Biochemist: The target is the flagellar protein FlgN from Gammaproteobacteria: MELAQLARAFAATVQASLHGLQTLEPVLQRERSALSGRDPDSLNAVVRDKLAELKALEPSIKARDRLLATLGLQSGIEGGDLLVERIGDASLAADWSQLTELASRVADLNDQNAQLANQGQRATRAALGILTGRPTSDDTYAGLRRRATSAAQHTLGRV

The starting design is a 76-residue minibinder: NHVLPLPVLGRLIRKWFRLRRKIREEGGSDEEKAELERLYKLLRTQFIKVIEIYPKQRRSLKEFRKIFLGIVDDDD

Structure prediction before any mutation:
Amino acid sequence: MELAQLARAFAATVQASLHGLQTLEPVLQRERSALSGRDPDSLNAVVRDKLAELKALEPSIKARDRLLATLGLQSGIEGGDLLVERIGDASLAADWSQLTELASRVADLNDQNAQLANQGQRATRAALGILTGRPTSDDTYAGLRRRATSAAQHTLGRV
Amino acid sequence: NHVLPLPVLGRLIRKWFRLRRKIREEGGSDEEKAELERLYKLLRTQFIKVIEIYPKQRRSLKEFRKIFLGIVDDDD
Repeated sequence: MELAQLARAFAATVQASLHGLQTLEPVLQRERSALSGRDPDSLNAVVRDKLAELKALEPSIKARDRLLATLGLQSGIEGGDLLVERIGDASLAADWSQLTELASRVADLNDQNAQLANQGQRATRAALGILTGRPTSDDTYAGLRRRATSAAQHTLGRV
Repeated sequence: NHVLPLPVLGRLIRKWFRLRRKIREEGGSDEEKAELERLYKLLRTQFIKVIEIYPKQRRSLKEFRKIFLGIVDDDD
């Protein structure tokens, strides 16, 4: 495969991945809003949309990594950096830089959303434990129910 | 169909707990006991739905890392 054909194929995967991440970023902003607003229905809908956008992104990422593997390069950003340098096209290098910068922002937002979700999951487990009783200690059951009323006021009202 | 917002569920669980305590300490009418059962069933159904949503969110994090970063997270 000539370098020009390779460069065009690689550039196509970069453009497709960029479009996929540009679509995904607003979904992650919606996810953050649903998590912050403590709205489980909105969260359920946005997670469905997030998974769909991730599946739509996957073909371009796999095509990129197949091209890198054909050249004996690492998959991922490290191999892409080397291929972009090898091709030496300024327009491709700009697009690749845009893609990797957006990927970093999307990854950070995804990690921030995971932290918010951990808080909500803990609050939900605590509330469910109150309703069903904790299975780990019978000797404190009455005490747990009294403290659970106070904790439920703070946890669910703050969640 | 829908899951109530968590602040609303919090108010309902506090209502449920106060009613349960009242019935235990002072006795309750048939209407109060029926209301306690209704609140329990509602709250249990709501929180089971809520708790199922968060594992889906965690799976979406793993899927992102797998697809874009090439990382297979160890959840075991």

How does it sit?

Structural biologist: All structures and binding outcomes here come from evaluating computed interfaces, with nothing measured. The binder's second helix lies along FlgN, with Phe47 against target Thr124 and Ala127, Tyr54 against target Gly120 and Gln121, and Phe64 among target Leu24, Leu54 and Val106. Its first helix reaches target Ile130 and Leu131, and its N-terminal stretch hydrogen-bonds to target Arg38 and Asp41. This is our parent until a variant outranks it.

Biochemist: Assuming Tyr54Gln/Ser60Leu were built, would it beat the parent?

Structural biologist: Probably not; it is predicted to fall far short. In the parent, Tyr54 rests against target Leu43, Ala117, Gly120 and Gln121, and Ser60 hydrogen-bonds to target Lys50, which a leucine side chain cannot do. The variant has no reliable placement, so its contacts cannot tell us which replacement is responsible.

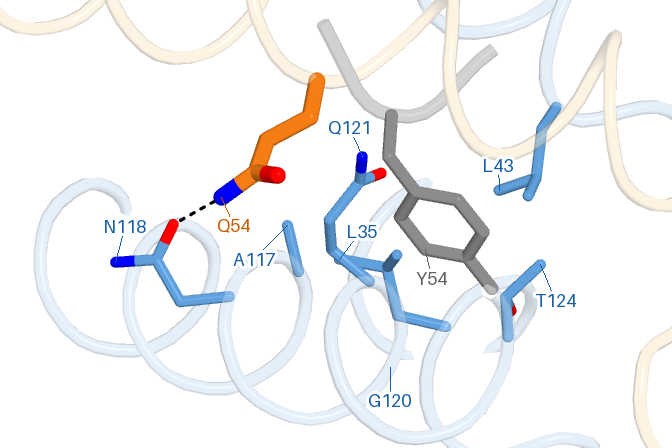
Tyr54Gln, with the old side chain gray, the new one orange, and target residues including Leu43, Ala117 and Gln121 blue. Dashes in these pictures mark polar contacts in a single prediction; the discussion ignores those that don't recur across predictions.

Biochemist: What's the binding verdict on Tyr54Phe/Phe64Ala?

Structural biologist: Indifferent: no real change is predicted. Binder Phe54 still meets target Gly120 and Gln121, while Ala64 keeps only target Leu54 from the old ring's neighbors. New hydrogen bonds, from binder Arg58 to target Gln121 and the binder's Leu61 backbone to target Asn110, may compensate.

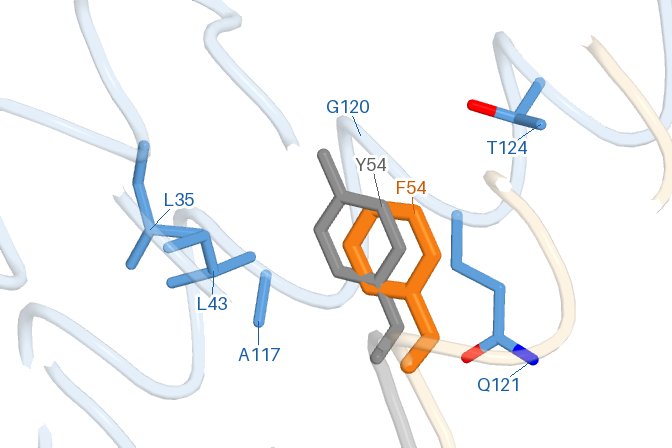
Tyr54Phe beside target Leu43, Gly120 and Gln121.

Biochemist: How does binding shift, if at all, with Arg20His?

Structural biologist: It isn't expected to shift. Neither side chain at this first-helix position stays in contact with FlgN, which probably explains the tolerance.

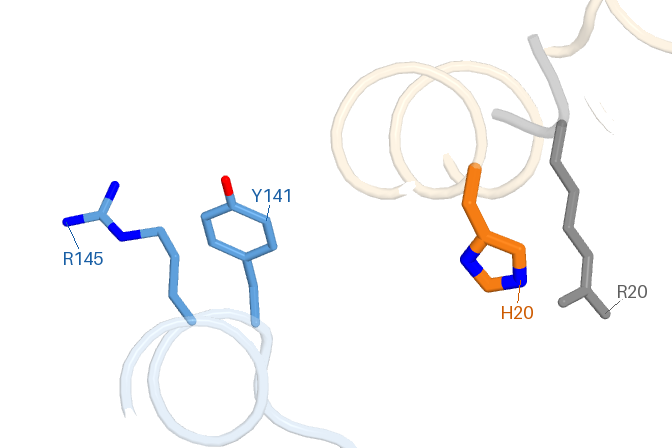
Arg20His with target Tyr141 and Arg145.

Biochemist: Is binding lower or higher after Pro5Ile/Phe64Arg?

Structural biologist: Much lower, by prediction, and the binder cannot be placed with confidence. Its loop residue Pro5 only grazes the target in the parent, whereas Phe64 occupies a largely hydrophobic site. Burying arginine's charge there could be costly, though the loop replacement may contribute.

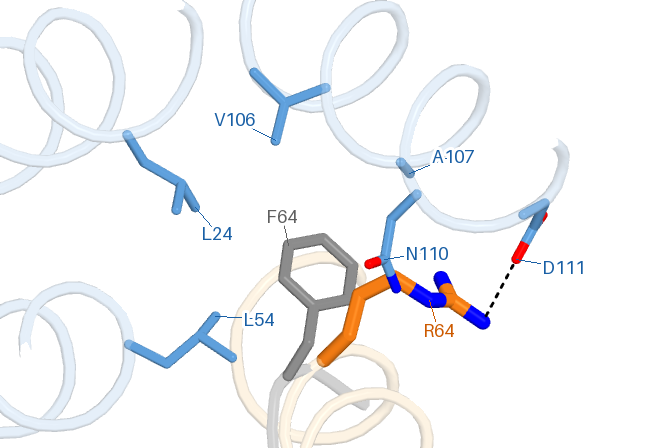
Phe64Arg among target Leu24, Leu54 and Val106.

Biochemist: If Leu4Met/Phe64Tyr were made, would binding suffer?

Structural biologist: No, it is predicted to hold steady. Binder Tyr64 preserves the ring's contacts and adds hydrogen bonds to the backbone of target Ala103 and Ala107, perhaps just repaying the cost of burying a hydroxyl. Either residue at binder position 4 merely brushes target Pro40.

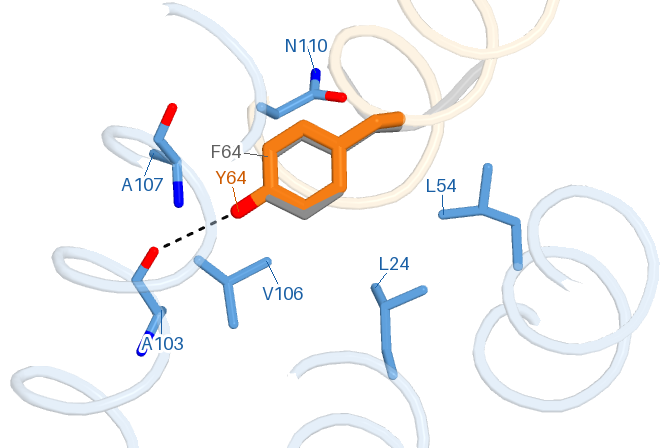
Phe64Tyr with target Leu24, Ala103 and Ala107.

Biochemist: Would Glu63Phe be worth keeping?

Structural biologist: Not especially; modelled binding barely changes. It removes a negative charge near target Glu58 and keeps contact with target Leu54, trading target Leu51 for Lys55. Any relief may be offset by contacts lost at binder Gln57 and Phe68.

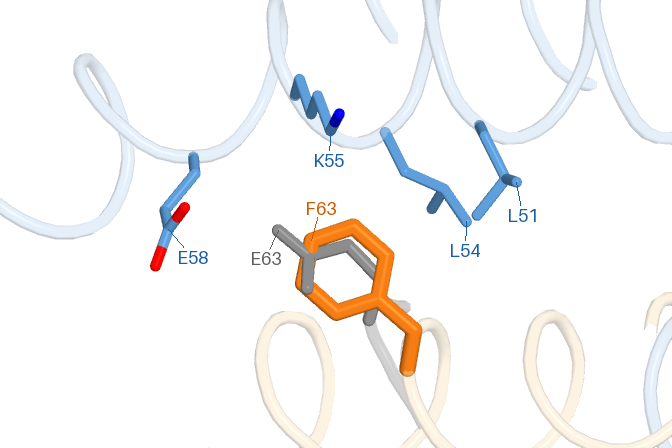
Glu63Phe near target Leu51, Leu54, Lys55 and Glu58.

Biochemist: Would a Leu61Ser variant beat the parent?

Structural biologist: Most likely, yes: predicted binding improves. In the second helix, Leu61 leans on target Ala114, whereas Ser61 hydrogen-bonds to target Lys50 and, through its backbone, to target Asn110. A small polar side chain seems to suit these polar neighbors. This variant becomes the parent.

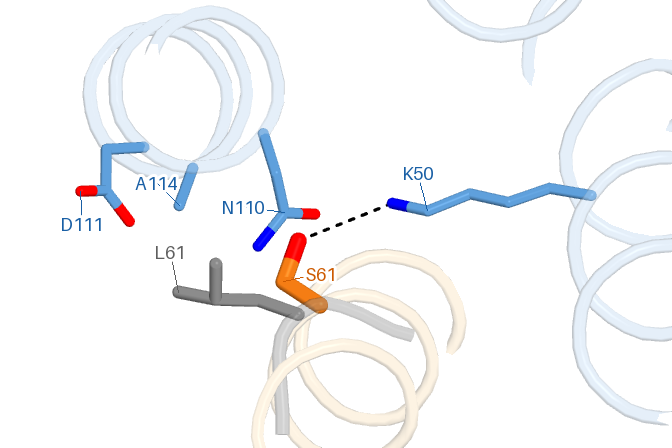
Leu61Ser with target Lys50, Asn110 and Ala114.

Biochemist: What's the verdict on Arg14Tyr?

Structural biologist: Indifferent, with computed binding about the same. Neither arginine nor tyrosine engages FlgN consistently from this first-helix position, so the ring apparently has little to offer.

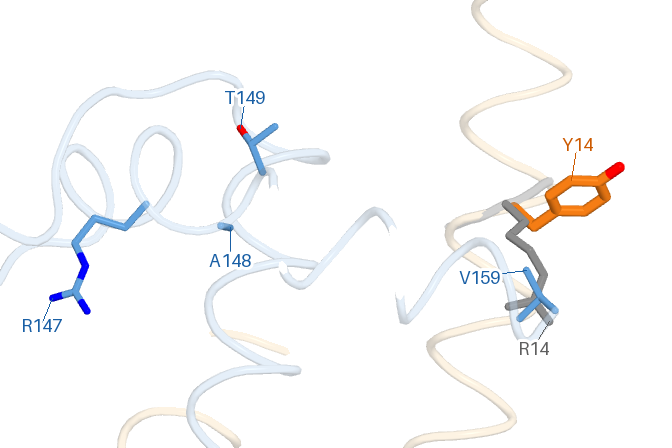
Arg14Tyr with target Arg147, Ala148 and Val159.

Biochemist: Can you tell me how binding shifts with Ile13Phe/Phe68Val?

Structural biologist: It shifts upward in the prediction. Binder Phe13 meets target Ala127 and Ile130, as isoleucine does, but offers a broader hydrophobic face. Binder Val68 gives up the ring's contacts with target Leu21 and Ile61 and only skims Ala103 and Ala107. The binder also repositions, losing the bond from Ser61 to target Lys50. These contacts don't clearly explain the gain, and neither replacement can take sole credit. Both enter the parent.

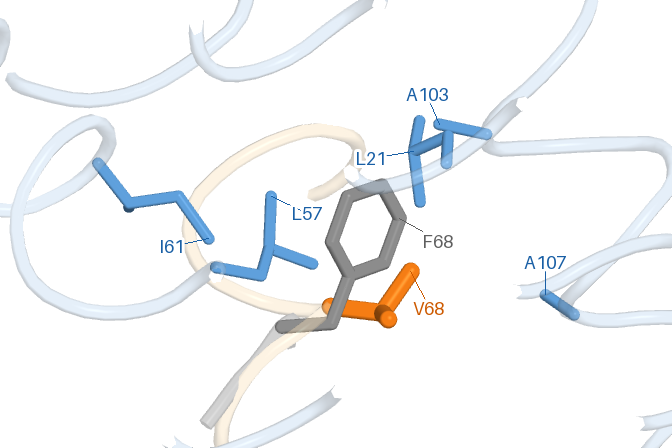
Phe68Val with target Leu21, Ile61, Ala103 and Ala107.

Biochemist: Is binding lower or higher after Phe13Thr/Leu43Phe?

Structural biologist: Far lower, as modelled. Binder Thr13 keeps target Ile130 but loses Ala127, while binder position 43 touches target Leu131 either way. The binder moves, and its Trp16 and Ile51 lose contacts. Shrinking one side chain while enlarging the other may distort this hydrophobic face.

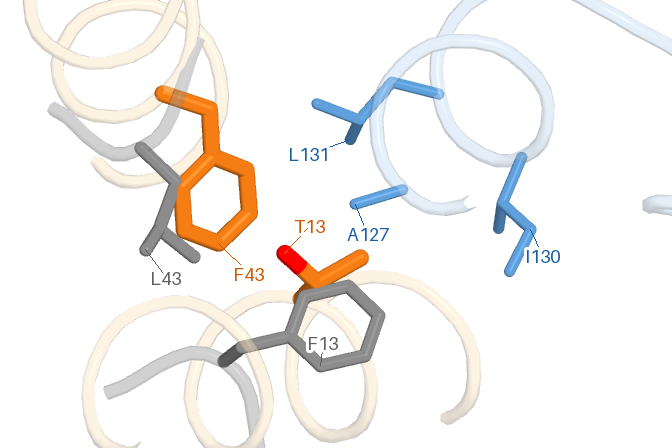
Phe13Thr/Leu43Phe beside target Ala127, Ile130 and Leu131.

Biochemist: Would binding suffer with Trp16Val/Ile67Tyr?

Structural biologist: Yes, it is expected to suffer. Binder Trp16 covers target Ile130 and Leu131, whereas valine scarcely reaches the latter. Binder Tyr67 retains target Glu58 but loses isoleucine's contacts with target Leu54 and Leu57. Hydrophobic packing thins on both helices, and either loss could matter.

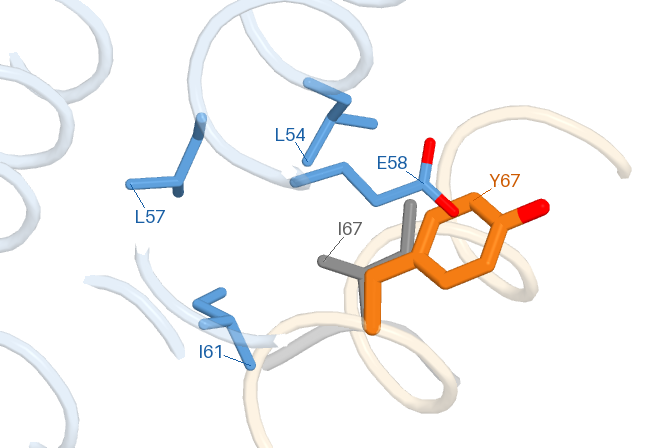
Ile67Tyr with target Leu54, Leu57 and Glu58.

Biochemist: If Tyr54Leu were adopted, would it be worth keeping?

Structural biologist: No, predicted binding declines. Leucine keeps target Ala117 and Gln121 but misses Gly120, and binder Leu6 and Ile53 both lose target Pro40. Its branched shape may fit this surface less comfortably than a flat ring.

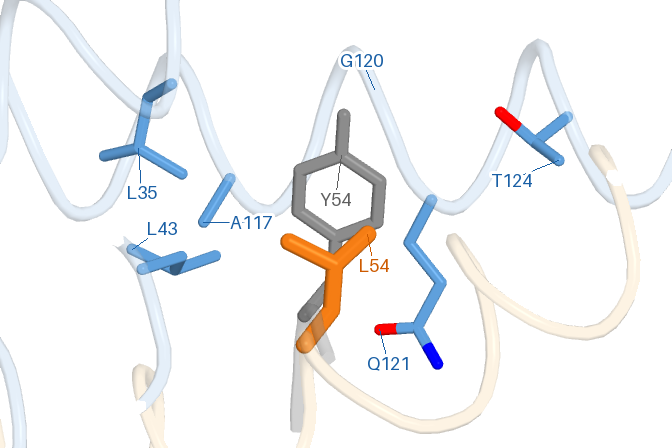
Tyr54Leu beside target Ala117, Gly120 and Gln121.

Biochemist: Assuming Phe64Asn/Gly70Tyr were built, would it outdo the parent?

Structural biologist: Probably not; it is computed to bind far more weakly. Binder Asn64 retains only target Leu54 from the ring's site. Binder Tyr70, replacing a loop glycine with little contact, reaches target Ile61 and hydrogen-bonds to target Arg64, and the binder shifts. A polar amide among hydrophobic neighbors is a plausible cost, but so is displacement by the new tyrosine.

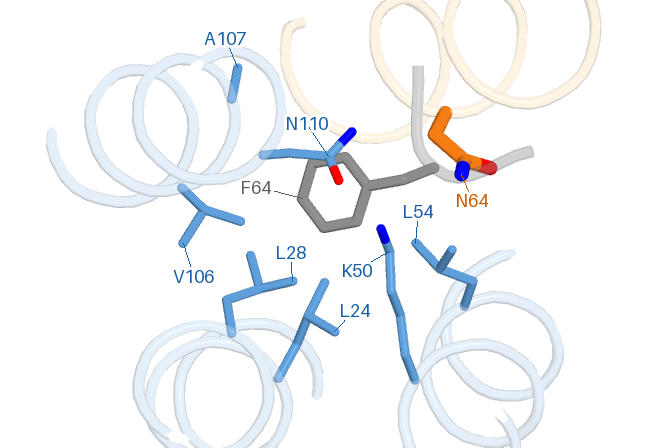
Phe64Asn among target Leu24, Leu28, Leu54 and Val106.

Biochemist: What's the binding verdict on Arg20Lys/Leu36Asn?

Structural biologist: Indifferent: the prediction hardly moves. Binder Arg20 has no lasting target contact, nor does either residue at position 36. Lys20 comes near the like charge of target Arg145, while binder Ser61 regains its bond to target Lys50.

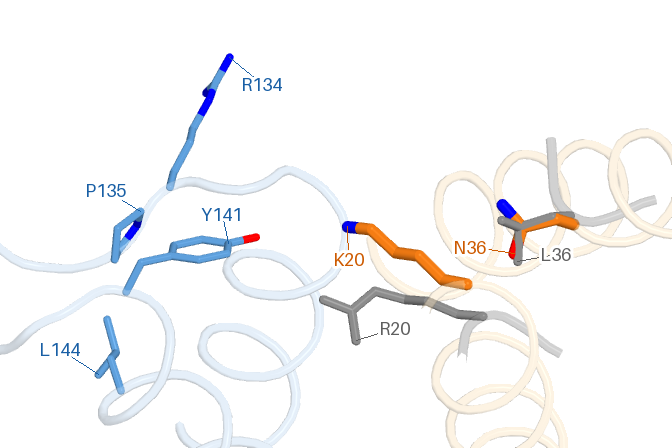
Arg20Lys/Leu36Asn with target Arg134, Pro135, Tyr141 and Leu144.

Biochemist: Does binding shift with Ile51Glu?

Structural biologist: Not appreciably, in the prediction. On the second helix, glutamate keeps isoleucine's contacts with target Thr124 and Arg125 and forms a salt bridge to that arginine, but loses target Leu128. The charge pairing may simply balance the lost packing and the cost of shedding water.

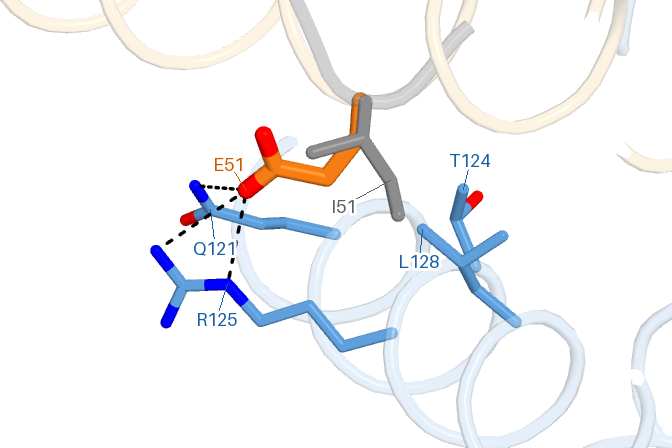
Ile51Glu beside target Thr124, Arg125 and Leu128.

Biochemist: Is binding lower or higher after Phe47Ile/Asp75Tyr?

Structural biologist: Lower, as computed. Binder Phe47 spans target Thr124, Ala127 and Leu128, while isoleucine reaches only the last. Binder position 75, in the tail, has little contact before or after. Losing the ring is the likelier cause, although this pair doesn't isolate it.

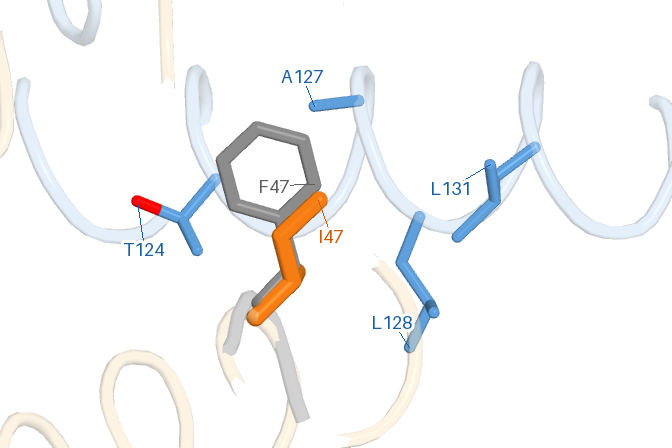
Phe47Ile with target Thr124, Ala127, Leu128 and Leu131.

Biochemist: If Arg58Tyr/Asp75Glu were made, would binding suffer?

Structural biologist: Yes, the predicted loss is large. Binder Arg58 hydrogen-bonds to target Gln121; tyrosine instead bonds to target Glu31 and rests on Ala117. The binder shifts and, despite new contacts elsewhere, loses the bonds from Gln57 to target Glu31 and Ser60 to target Lys50. Binder Glu75 has no stable partner, so I suspect the ring disrupts this polar network, without excluding the tail replacement.

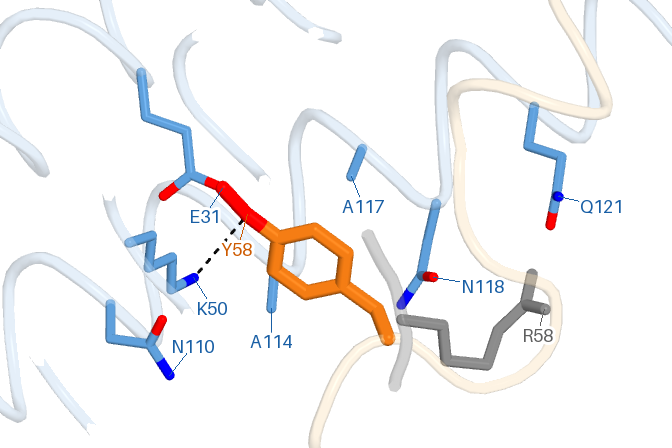
Arg58Tyr with target Glu31, Lys50, Ala117 and Gln121.

Biochemist: Would Tyr54Gln alone be worth keeping?

Structural biologist: Not especially; expected binding barely changes. Glutamine keeps target Gln121 while losing Ala117 and Gly120. The ring therefore seems dispensable in this parent, and leucine's penalty probably reflects its own fit more than the missing Gly120 contact. This also casts suspicion on Ser60Leu in the earlier pair, although that variant has a different parent.

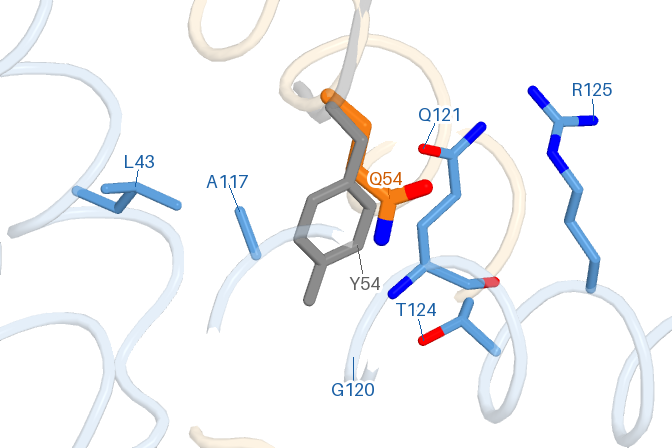
Tyr54Gln beside target Ala117, Gly120 and Gln121.

Biochemist: Would a Pro55Lys variant beat the parent?

Structural biologist: Most likely, yes; it is predicted to bind more strongly. Binder Pro55 hardly reaches target Gln121, and lysine sits near the like charge of target Arg125, so direct contacts don't explain the gain. Proline lacks the backbone hydrogen a helix uses for bonding, and replacing it may steady the second helix. Nearby, binder Gln57 gains packing against target Glu31, and Ser61 recovers its bond to target Lys50. Lys55 is carried forward.

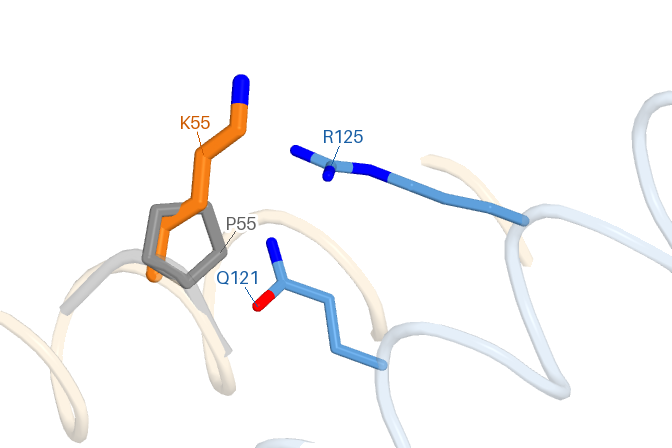
Pro55Lys with target Gln121 and Arg125.

Biochemist: Which design ranks best overall?

Structural biologist: The one carrying Ile13Phe/Pro55Lys/Leu61Ser/Phe68Val. It ranks far above the start in predicted binding, with a confidently modelled interface: NHVLPLPVLGRLFRKWFRLRRKIREEGGSDEEKAELERLYKLLRTQFIKVIEIYKKQRRSSKEFRKIVLGIVDDDD

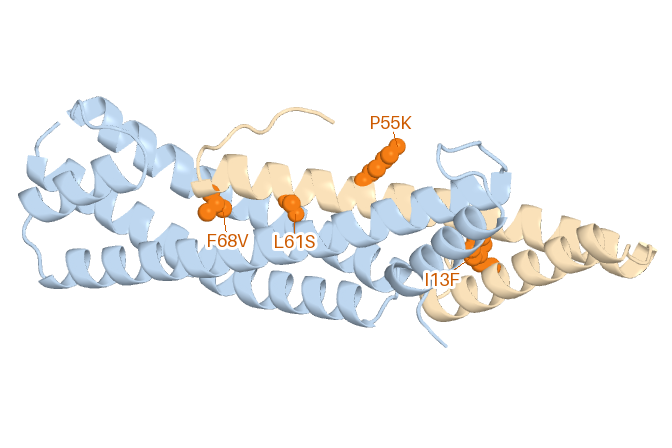
The final complex, with the target pale blue, the binder pale orange, and side chains that differ from the start as orange spheres.

Biochemist: So what does FlgN want from a binder?

Structural biologist: The predictions favor hydrophobic patches flanking a polar middle. Against the target stretch from Thr124 to Leu131, they favor large aromatics at binder positions 13, 16 and 47. Around target Leu54, they favor binder Ile67 and accept phenylalanine or tyrosine at 64, or even alanine alongside Tyr54Phe, with valine sufficient at 68. That evidence all comes from paired replacements.

In the middle, they favor serine at binder position 61, and keeping Gln57, Arg58 and Ser60 to hydrogen-bond with target Glu31, Gln121 and Lys50. Lysine is preferred to proline at binder position 55, probably for the helix's sake, and position 54 takes tyrosine or glutamine.

They argue against leucine at 54 and, less directly, against arginine or asparagine at 64, tyrosine at 58, leucine at 60, and shrinking the aromatics at 13, 16 and 47. An added salt bridge or hydrogen bond does not by itself ensure better predicted binding, so each is best weighed against the packing and polar contacts it displaces.